Nanobody variants against an Enterobacteriaceae YqcC family protein

The starting design is a 125-residue nanobody, modelled with all three CDR loops against a largely helical surface of a YqcC family protein from Enterobacteriaceae. Nothing here has been measured: the structures and the binding outcomes are all predictions. Residues are numbered sequentially along each chain, not by an antibody scheme.

Target sequence: MQMSIHNQVRRSLQAIEQSMRDLALWQAGPPEPEAFSSTEPFCIDSMSAEAWLQWVFLPRMYALLDAEA

Starting nanobody: DVQLVESGGGLVQPGGSLRLSCAASGRTISGYTMGWFRQAPGKAREFVVAIHWTGIIKDAVSLEGRFTISRDNAKNTVYLQINSLRPEDTAVYYCASIFVTPRYKWGDEEDYDYWGQGTLVTVSS

In silico complex, binder last:
Amino acid sequence: MQMSIHNQVRRSLQAIEQSMRDLALWQAGPPEPEAFSSTEPFCIDSMSAEAWLQWVFLPRMYALLDAEA
Amino acid sequence: DVQLVESGGGLVQPGGSLRLSCAASGRTISGYTMGWFRQAPGKAREFVVAIHWTGIIKDAVSLEGRFTISRDNAKNTVYLQINSLRPEDTAVYYCASIFVTPRYKWGDEEDYDYWGQGTLVTVSS
Repeated sequence: MQMSIHNQVRRSLQAIEQSMRDLALWQAGPPEPEAFSSTEPFCIDSMSAEAWLQWVFLPRMYALLDAEA
Repeated sequence: DVQLVESGGGLVQPGGSLRLSCAASGRTISGYTMGWFRQAPGKAREFVVAIHWTGIIKDAVSLEGRFTISRDNAKNTVYLQINSLRPEDTAVYYCASIFVTPRYKWGDEEDYDYWGQGTLVTVSS
């Protein structure tokens, strides 16, 4: 059964989240609000790569999917 | 804690435009989802538009794109531009915010932690 691209992306995002949890990379709380003001790629000057994935990348991707463009 | 103060409401004619402001203090808004809600007389409060902390915007489909949110992190302020005003847009408009959560939240008012006192917009001839 073929799945829509939207559904395929959603499953991939869920797999990323699960992998981060399995590797103990998933944090209980977010960075301070100021960390989200970064102008650098991937917020490299204000948060770790794991934090960026958890609090910026994944939420942005889910928001795009839910906006149903 | 974030404190929110709305301004810019008033009496406008149908077809007009209005820009509301929501000045935030206490914390920078960069890590918050910021939203606008409204409550018309005798009706439940309803979602208008929100801007996620990652920059993605979602609006209420029923409002046909007439409502545009923007934010200015340097001024710690969020704006609501309302175009093509109609009498049914008459309501108290509220600014609201929620700090970054494990899952994003947008349209359910019970998810928002901080609320302004509201600013009244009246659209009438």

CDR1 lies over target Pro33, Glu34, Phe36 and Ser37. CDR2 covers target Phe36 and the helix from Trp55 to Leu64. CDR3 touches target Pro30, Pro33, Phe36 and Trp55 on one side and Tyr62, Ala63 and Asp66 on the other. Every substitution below is in the nanobody, and each variant is built on the best design so far, called the current lead.

The substitution set Thr54Leu, Val100Ile and Arg103Asp is predicted to underperform the current lead, here the starting design. In the lead, Thr54 rests against target Val56, Pro59 and Arg60, Val100 meets target Pro30, Phe36 and Trp55, and Arg103 forms a salt bridge with target Glu17. The variant has no reliable placement on the target. Two larger side chains could crowd their sites, and aspartate could repel Glu17, but these effects cannot be separated.

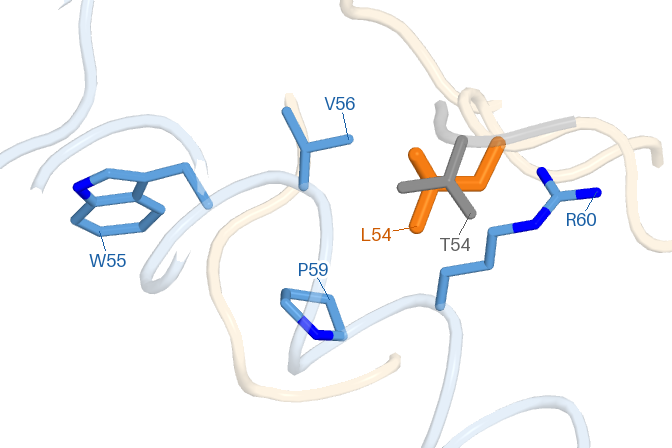
Thr54Leu beside target Trp55, Val56, Pro59 and Arg60, with the old side chain in gray, the new one in orange and target residues in blue. Each close-up shows one of several predicted models, with close polar atoms joined by dashes; some don't hold up in repeat predictions, and the text doesn't count them.

With Thr54Leu, Val100Ala and Tyr104Phe, predicted binding is weakened, and the complex is again uncertain. Alanine offers less nonpolar surface than valine, while phenylalanine lacks the hydroxyl with which Tyr104 can hydrogen-bond to target Asp66. Leu54 is common to both variants so far, although neither tests it alone.

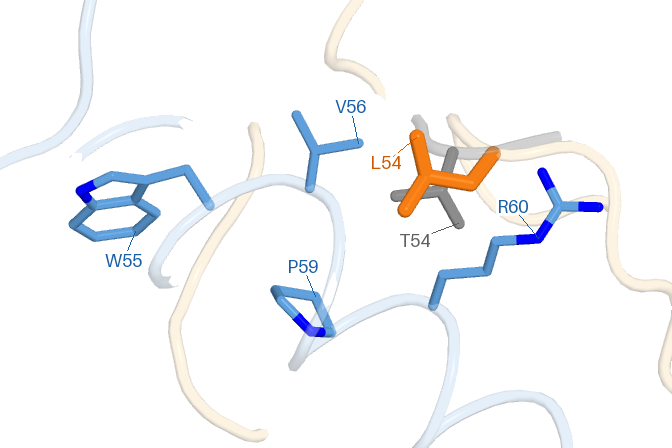
Thr54Leu with target Trp55, Val56, Pro59 and Arg60.

On substituting Arg103Leu alone, predicted binding suffers. No dependable arrangement emerges, but leucine cannot form the salt bridge to target Glu17, which suggests that this charge pair helps hold the starting design.

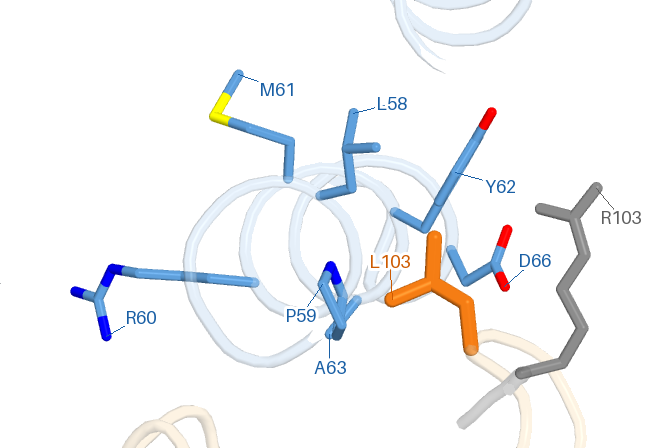
Arg103Leu overlaid on the earlier design's pose, with target Leu58 to Ala63 and Asp66.

The Arg27Tyr, Gly31Asp and Phe99Leu variant is predicted to be affinity-reducing, and its position on the target is unresolved. It gives up the salt bridges from Arg27 to target Glu32 and Glu34, and the Phe99 ring that lies against target Pro30 and Pro33. It also puts a charge where Gly31 grazes the nonpolar target residues Pro33 and Phe36. Any of these could contribute.

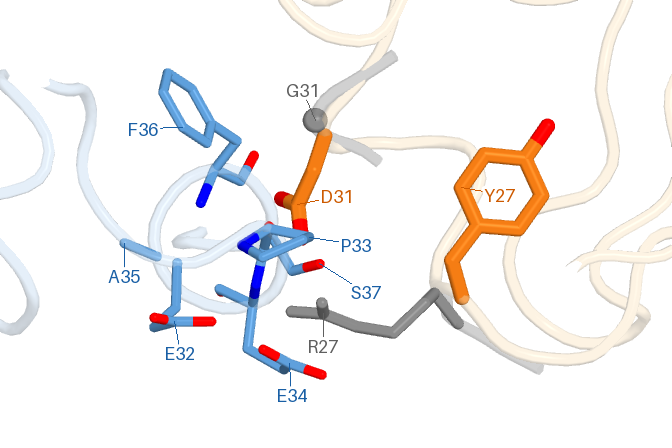
Arg27Tyr and Gly31Asp overlaid on the earlier design's pose, with target Glu32 to Ser37.

Together, Thr54Gln, Lys58Tyr and Tyr104Lys are expected to underperform the lead. Lys58 only brushes target Asp66, whereas Tyr104 hydrogen-bonds to it and lies against target Tyr62 and Ala63. Lys104 could in principle pair with the aspartate, but there is no trustworthy model in which to check.

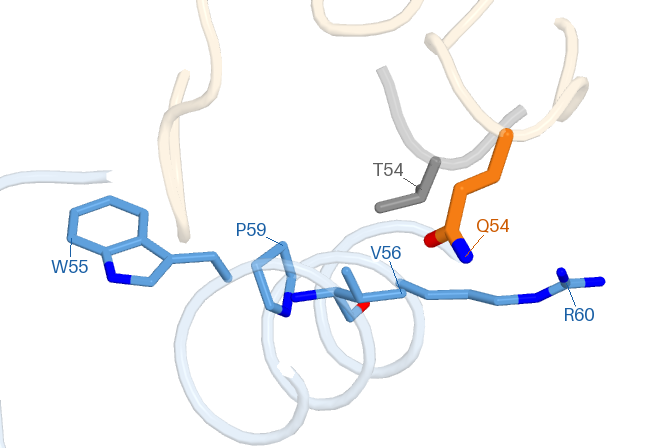
Thr54Gln with target Trp55, Val56, Pro59 and Arg60.

His52Asp leaves predicted binding essentially unchanged. Histidine sits against target Pro59, while the shorter aspartate only skims target Ala63. Elsewhere, nanobody Phe99 gains contact with target Phe36 and nanobody Thr54 loses target Val56. The histidine ring appears dispensable, and the lead is retained.

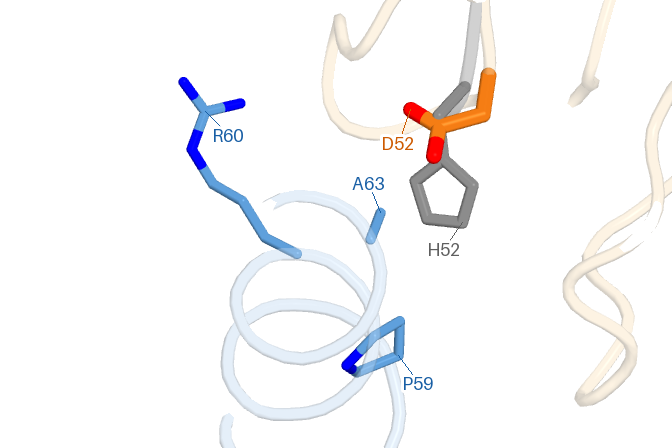
His52Asp with target Pro59, Arg60 and Ala63.

With His52Tyr, computed binding suffers, and the nanobody is no longer placed with confidence. Since a smaller residue is tolerated here, the likely explanation is too little room for tyrosine next to target Pro59.

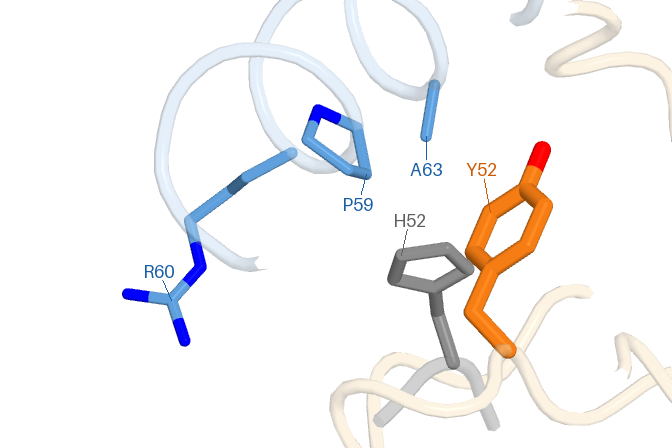
His52Tyr with target Pro59, Arg60 and Ala63.

Ser30Arg is classed as affinity-neutral in the prediction. Serine touches target Phe36 and Ser37 and hydrogen-bonds to the latter, while arginine keeps only the packing against Ser37. That hydrogen bond seems to matter little, and the lead stays as it is.

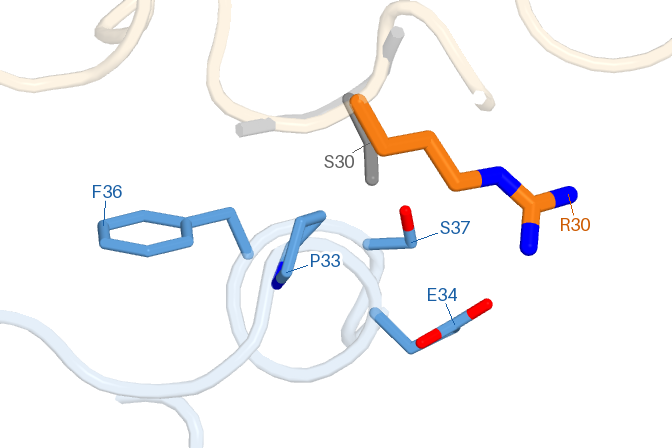
Ser30Arg with target Pro33, Glu34, Phe36 and Ser37.

Thr54Gln on its own is predicted to underperform the lead, with no well-defined complex. Threonine fits against target Val56, Pro59 and Arg60 while its backbone hydrogen-bonds to Arg60. A longer side chain may disturb this close approach. That would also fit the leucine variants, and this substitution could suffice to explain the earlier set containing it.

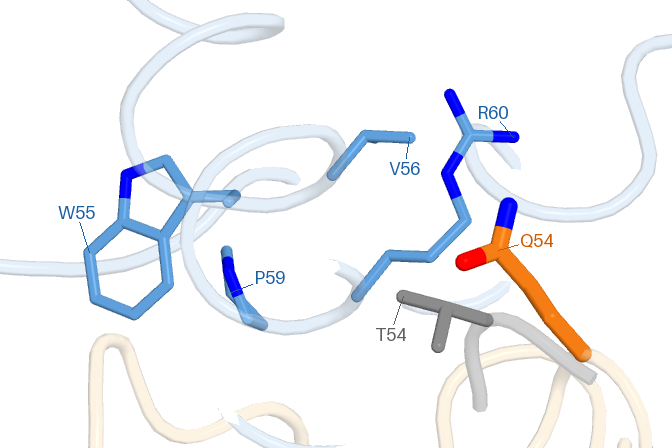
Thr54Gln with target Trp55, Val56, Pro59 and Arg60.

With Trp53Tyr, predicted binding is improved, and the variant becomes the current lead. Tyrosine preserves the contacts with target Phe36 and Pro59 and the hydrogen bond to the backbone of target Trp55, and it now packs against Trp55 as well. The smaller ring probably seats better among these nonpolar residues while still supplying a hydrogen-bond donor.

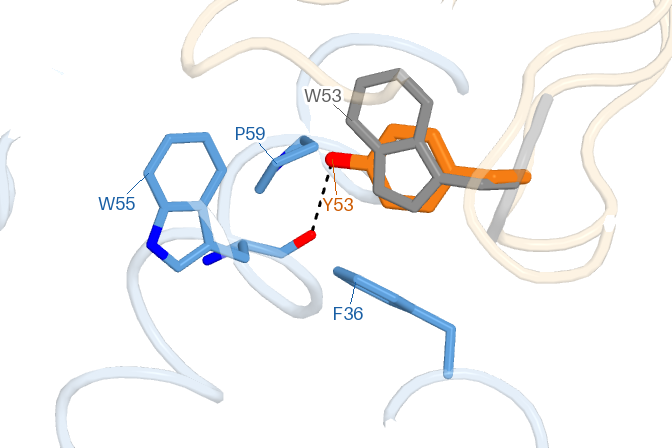
Trp53Tyr with target Phe36, Trp55 and Pro59.

On adding Arg27Ser, modelled binding improves, and the substitution is carried forward. In the lead, arginine pairs with target Glu32 and lies on target Pro33, whereas serine scarcely reaches Pro33. The contacts do not explain the gain, but they suggest this salt bridge is expendable.

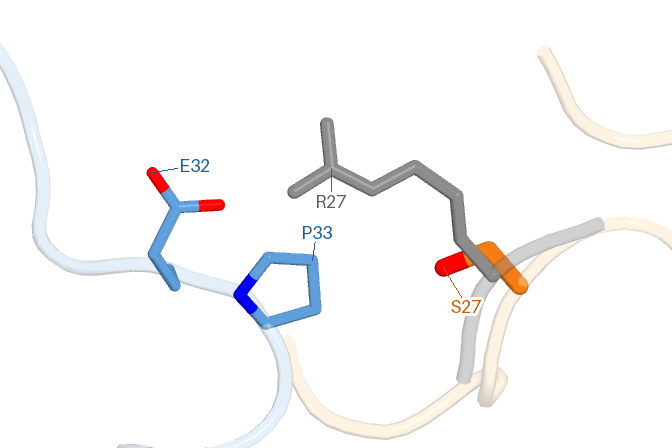
Arg27Ser with target Glu32 and Pro33.

Trp106Arg is predicted to be affinity-reducing and is not kept. In the current lead, tryptophan covers target Ala63 and hydrogen-bonds to target Asp66. Arginine makes a salt bridge with Asp66 but loses Ala63. The new charge pair apparently does not make up for a ring that provides both nonpolar and polar contact.

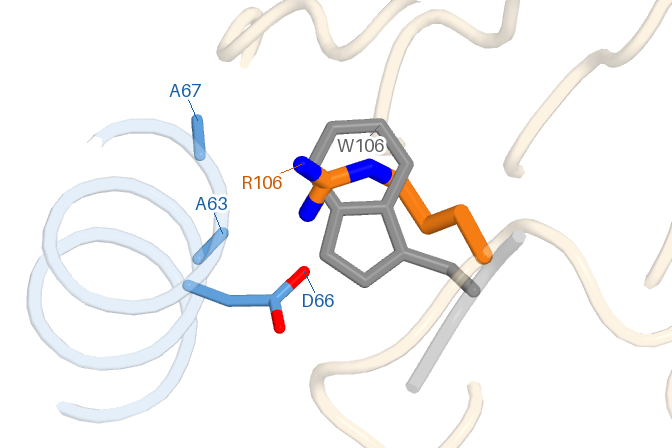
Trp106Arg with target Ala63, Asp66 and Ala67.

The set Gly31Ala, Ile57Thr and Ile98Arg is expected to outperform the lead, and all three are adopted. Where glycine only grazes target Phe36, alanine packs against both Pro33 and Phe36. Position 57 stays marginally in touch with target Ala67, and position 98 has no persistent target contact before or after. Nanobody Thr28 trades its contact with target Glu34 for a hydrogen bond to Ser37, and nanobody Phe99 loses target Phe36. The added methyl at 31 is a plausible contributor, but no variant isolates it.

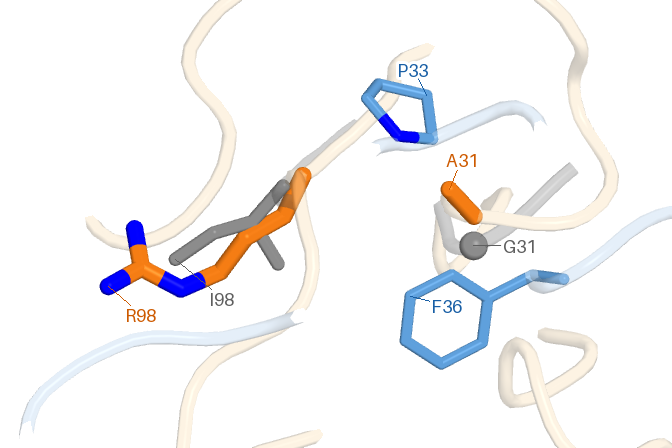
Gly31Ala and Ile98Arg, shown with target Pro33 and Phe36.

With Ser30Ala, Thr101Ser and Tyr104Asn, predicted binding is improved, giving a new lead. Ala30 keeps the serine's contacts with target Phe36 and Ser37, and Ser101 lightly touches target Trp55, which threonine does not steadily reach. Tyr104, by now only resting on target Asp66, gives way to an asparagine against target Tyr62. These modest shifts do not show which substitution helps.

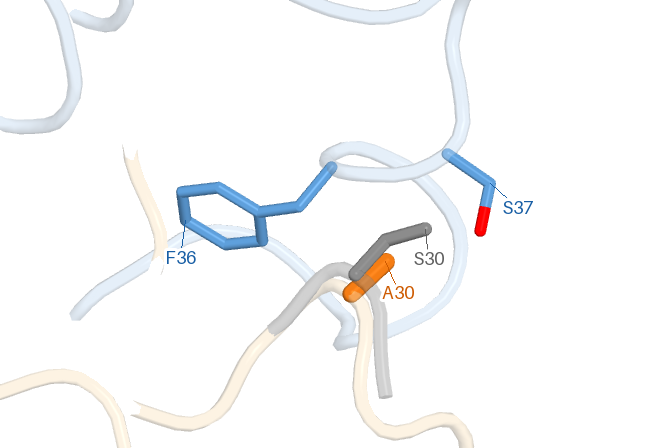
Ser30Ala with target Phe36 and Ser37.

On substituting Ile56Leu, computed binding suffers, so isoleucine stays. Both isomers contact target Arg60, Ala63 and Leu64, but with leucine the nearby nanobody Thr54 loses target Pro59. Branching close to the backbone may help seat this part of CDR2.

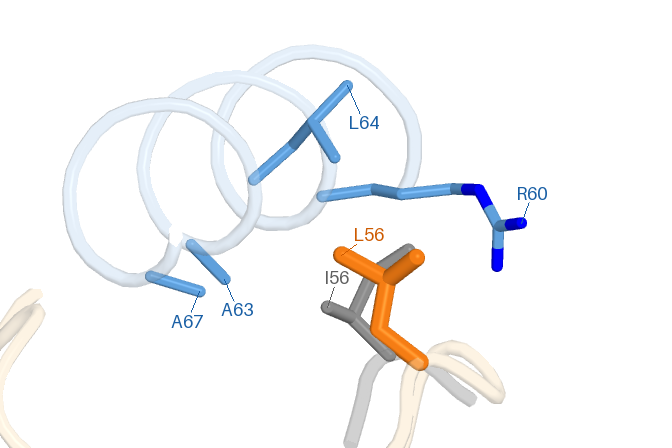
Ile56Leu with target Arg60, Ala63, Leu64 and Ala67.

The Ser27Lys, Thr28Val and Tyr53Lys variant is predicted to be strongly affinity-reducing, and it has no credible placement. Ser27 and Thr28 touch only target Pro33, the serine faintly, while Tyr53 engages target Phe36, Trp55 and Pro59. Replacing that ring with a flexible, charged chain is the likeliest cause, though it is not tested alone.

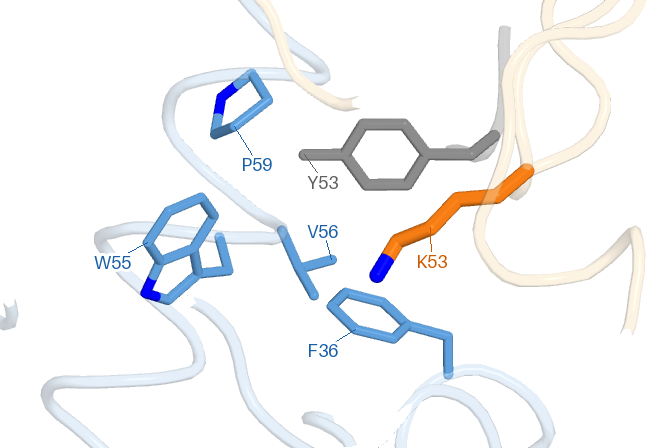
Tyr53Lys overlaid on the earlier design's pose, with target Phe36, Trp55, Val56 and Pro59.

Together, Tyr53Ala, Thr57Ala and Lys58Leu are expected to underperform the lead by a wide margin, with the complex left uncertain. Ala53 has neither the ring nor the hydroxyl of tyrosine. Thr57 is peripheral, but Lys58 in this lead forms a salt bridge with target Asp66 and rests on target Ala67, and leucine cannot supply the charge. Both losses could matter.

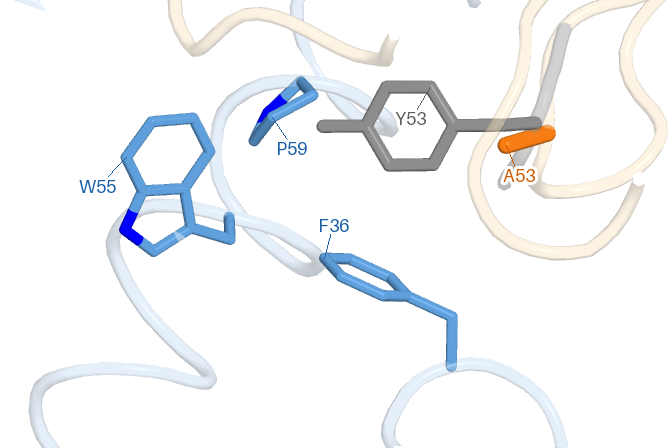
Tyr53Ala with target Phe36, Trp55 and Pro59.

Ser27Asn leaves predicted binding about the same. Asparagine makes fuller contact with target Pro33 without a clear benefit, so serine is kept. Either small polar residue seems to suit this position.

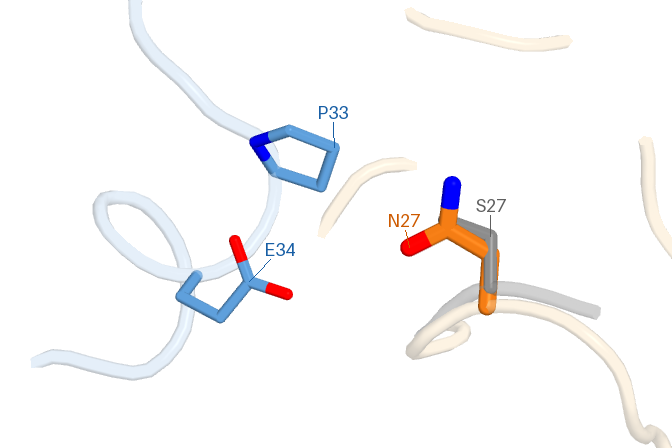
Ser27Asn with target Pro33 and Glu34.

With Ser27Leu, Ile56Asn and Pro102Val, predicted binding suffers badly, and the nanobody has no settled position. Ser27 and Pro102 make only glancing contact with target Pro33 and Trp55, respectively, whereas Ile56 lies against target Arg60, Ala63 and Leu64. A polar amide probably suits that patch poorly, although removing the proline could also loosen CDR3.

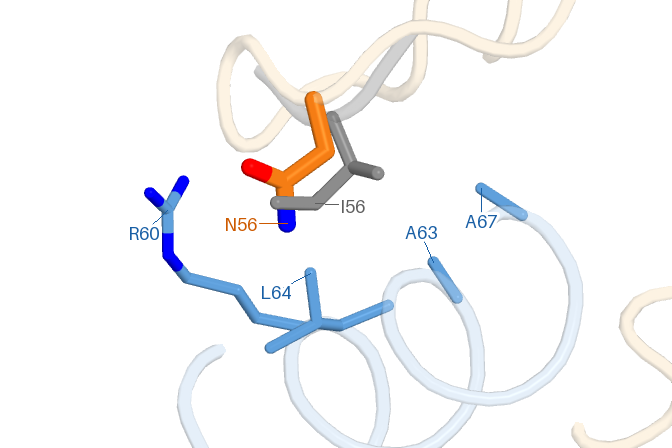
Ile56Asn overlaid on the earlier design's pose, with target Arg60, Ala63, Leu64 and Ala67.

The best design overall carries Arg27Ser, Ser30Ala, Gly31Ala, Trp53Tyr, Ile57Thr, Ile98Arg, Thr101Ser and Tyr104Asn. It is predicted to bind far better than the starting design, and its interface is modelled with confidence.

Final nanobody: DVQLVESGGGLVQPGGSLRLSCAASGSTIAAYTMGWFRQAPGKAREFVVAIHYTGITKDAVSLEGRFTISRDNAKNTVYLQINSLRPEDTAVYYCASRFVSPRNKWGDEEDYDYWGQGTLVTVSS

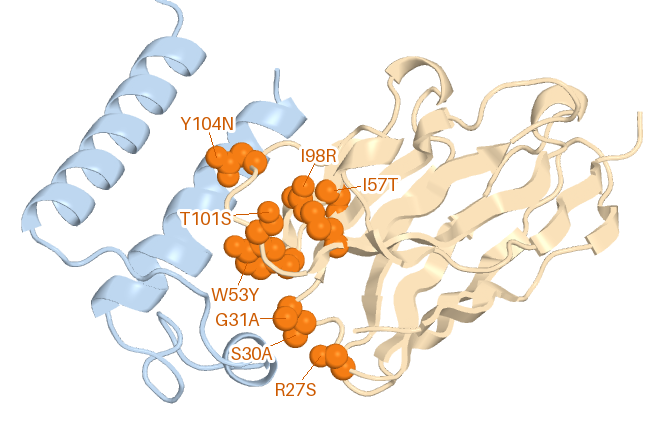
The whole final complex, with the target in pale blue, the nanobody in pale orange and side chains that differ from the start as orange spheres.

For this target, the predictions favor closely fitted, mostly nonpolar contact centred on CDR2. Nanobody position 53 does best with tyrosine, which packs among target Phe36, Trp55 and Pro59 and hydrogen-bonds to the Trp55 backbone. Beside it, the compact, branched Thr54 and Ile56 follow the target helix from Val56 to Leu64, and position 52 accepts histidine or the smaller aspartate. Trp106 covers target Ala63 and, with Lys58, engages target Asp66. Nanobody Phe99 and Val100 together cover target Pro30, Pro33, Phe36 and Trp55, though neither is varied alone. In CDR1, a small polar residue is favored at 27, and alanines at 30 and 31 fit against target Phe36, with support only from combined substitutions.

The predictions argue against tyrosine at 52, longer side chains at 54, leucine at 56, and sets that remove the ring at 53 or make 56 polar. Salt bridges need judging individually. Arg103 is worth keeping on the evidence of the starting design, although its bridge to target Glu17 is not among the final contacts. The bridge from position 27 can be given up, and one gained at 106 does not repay the loss of tryptophan.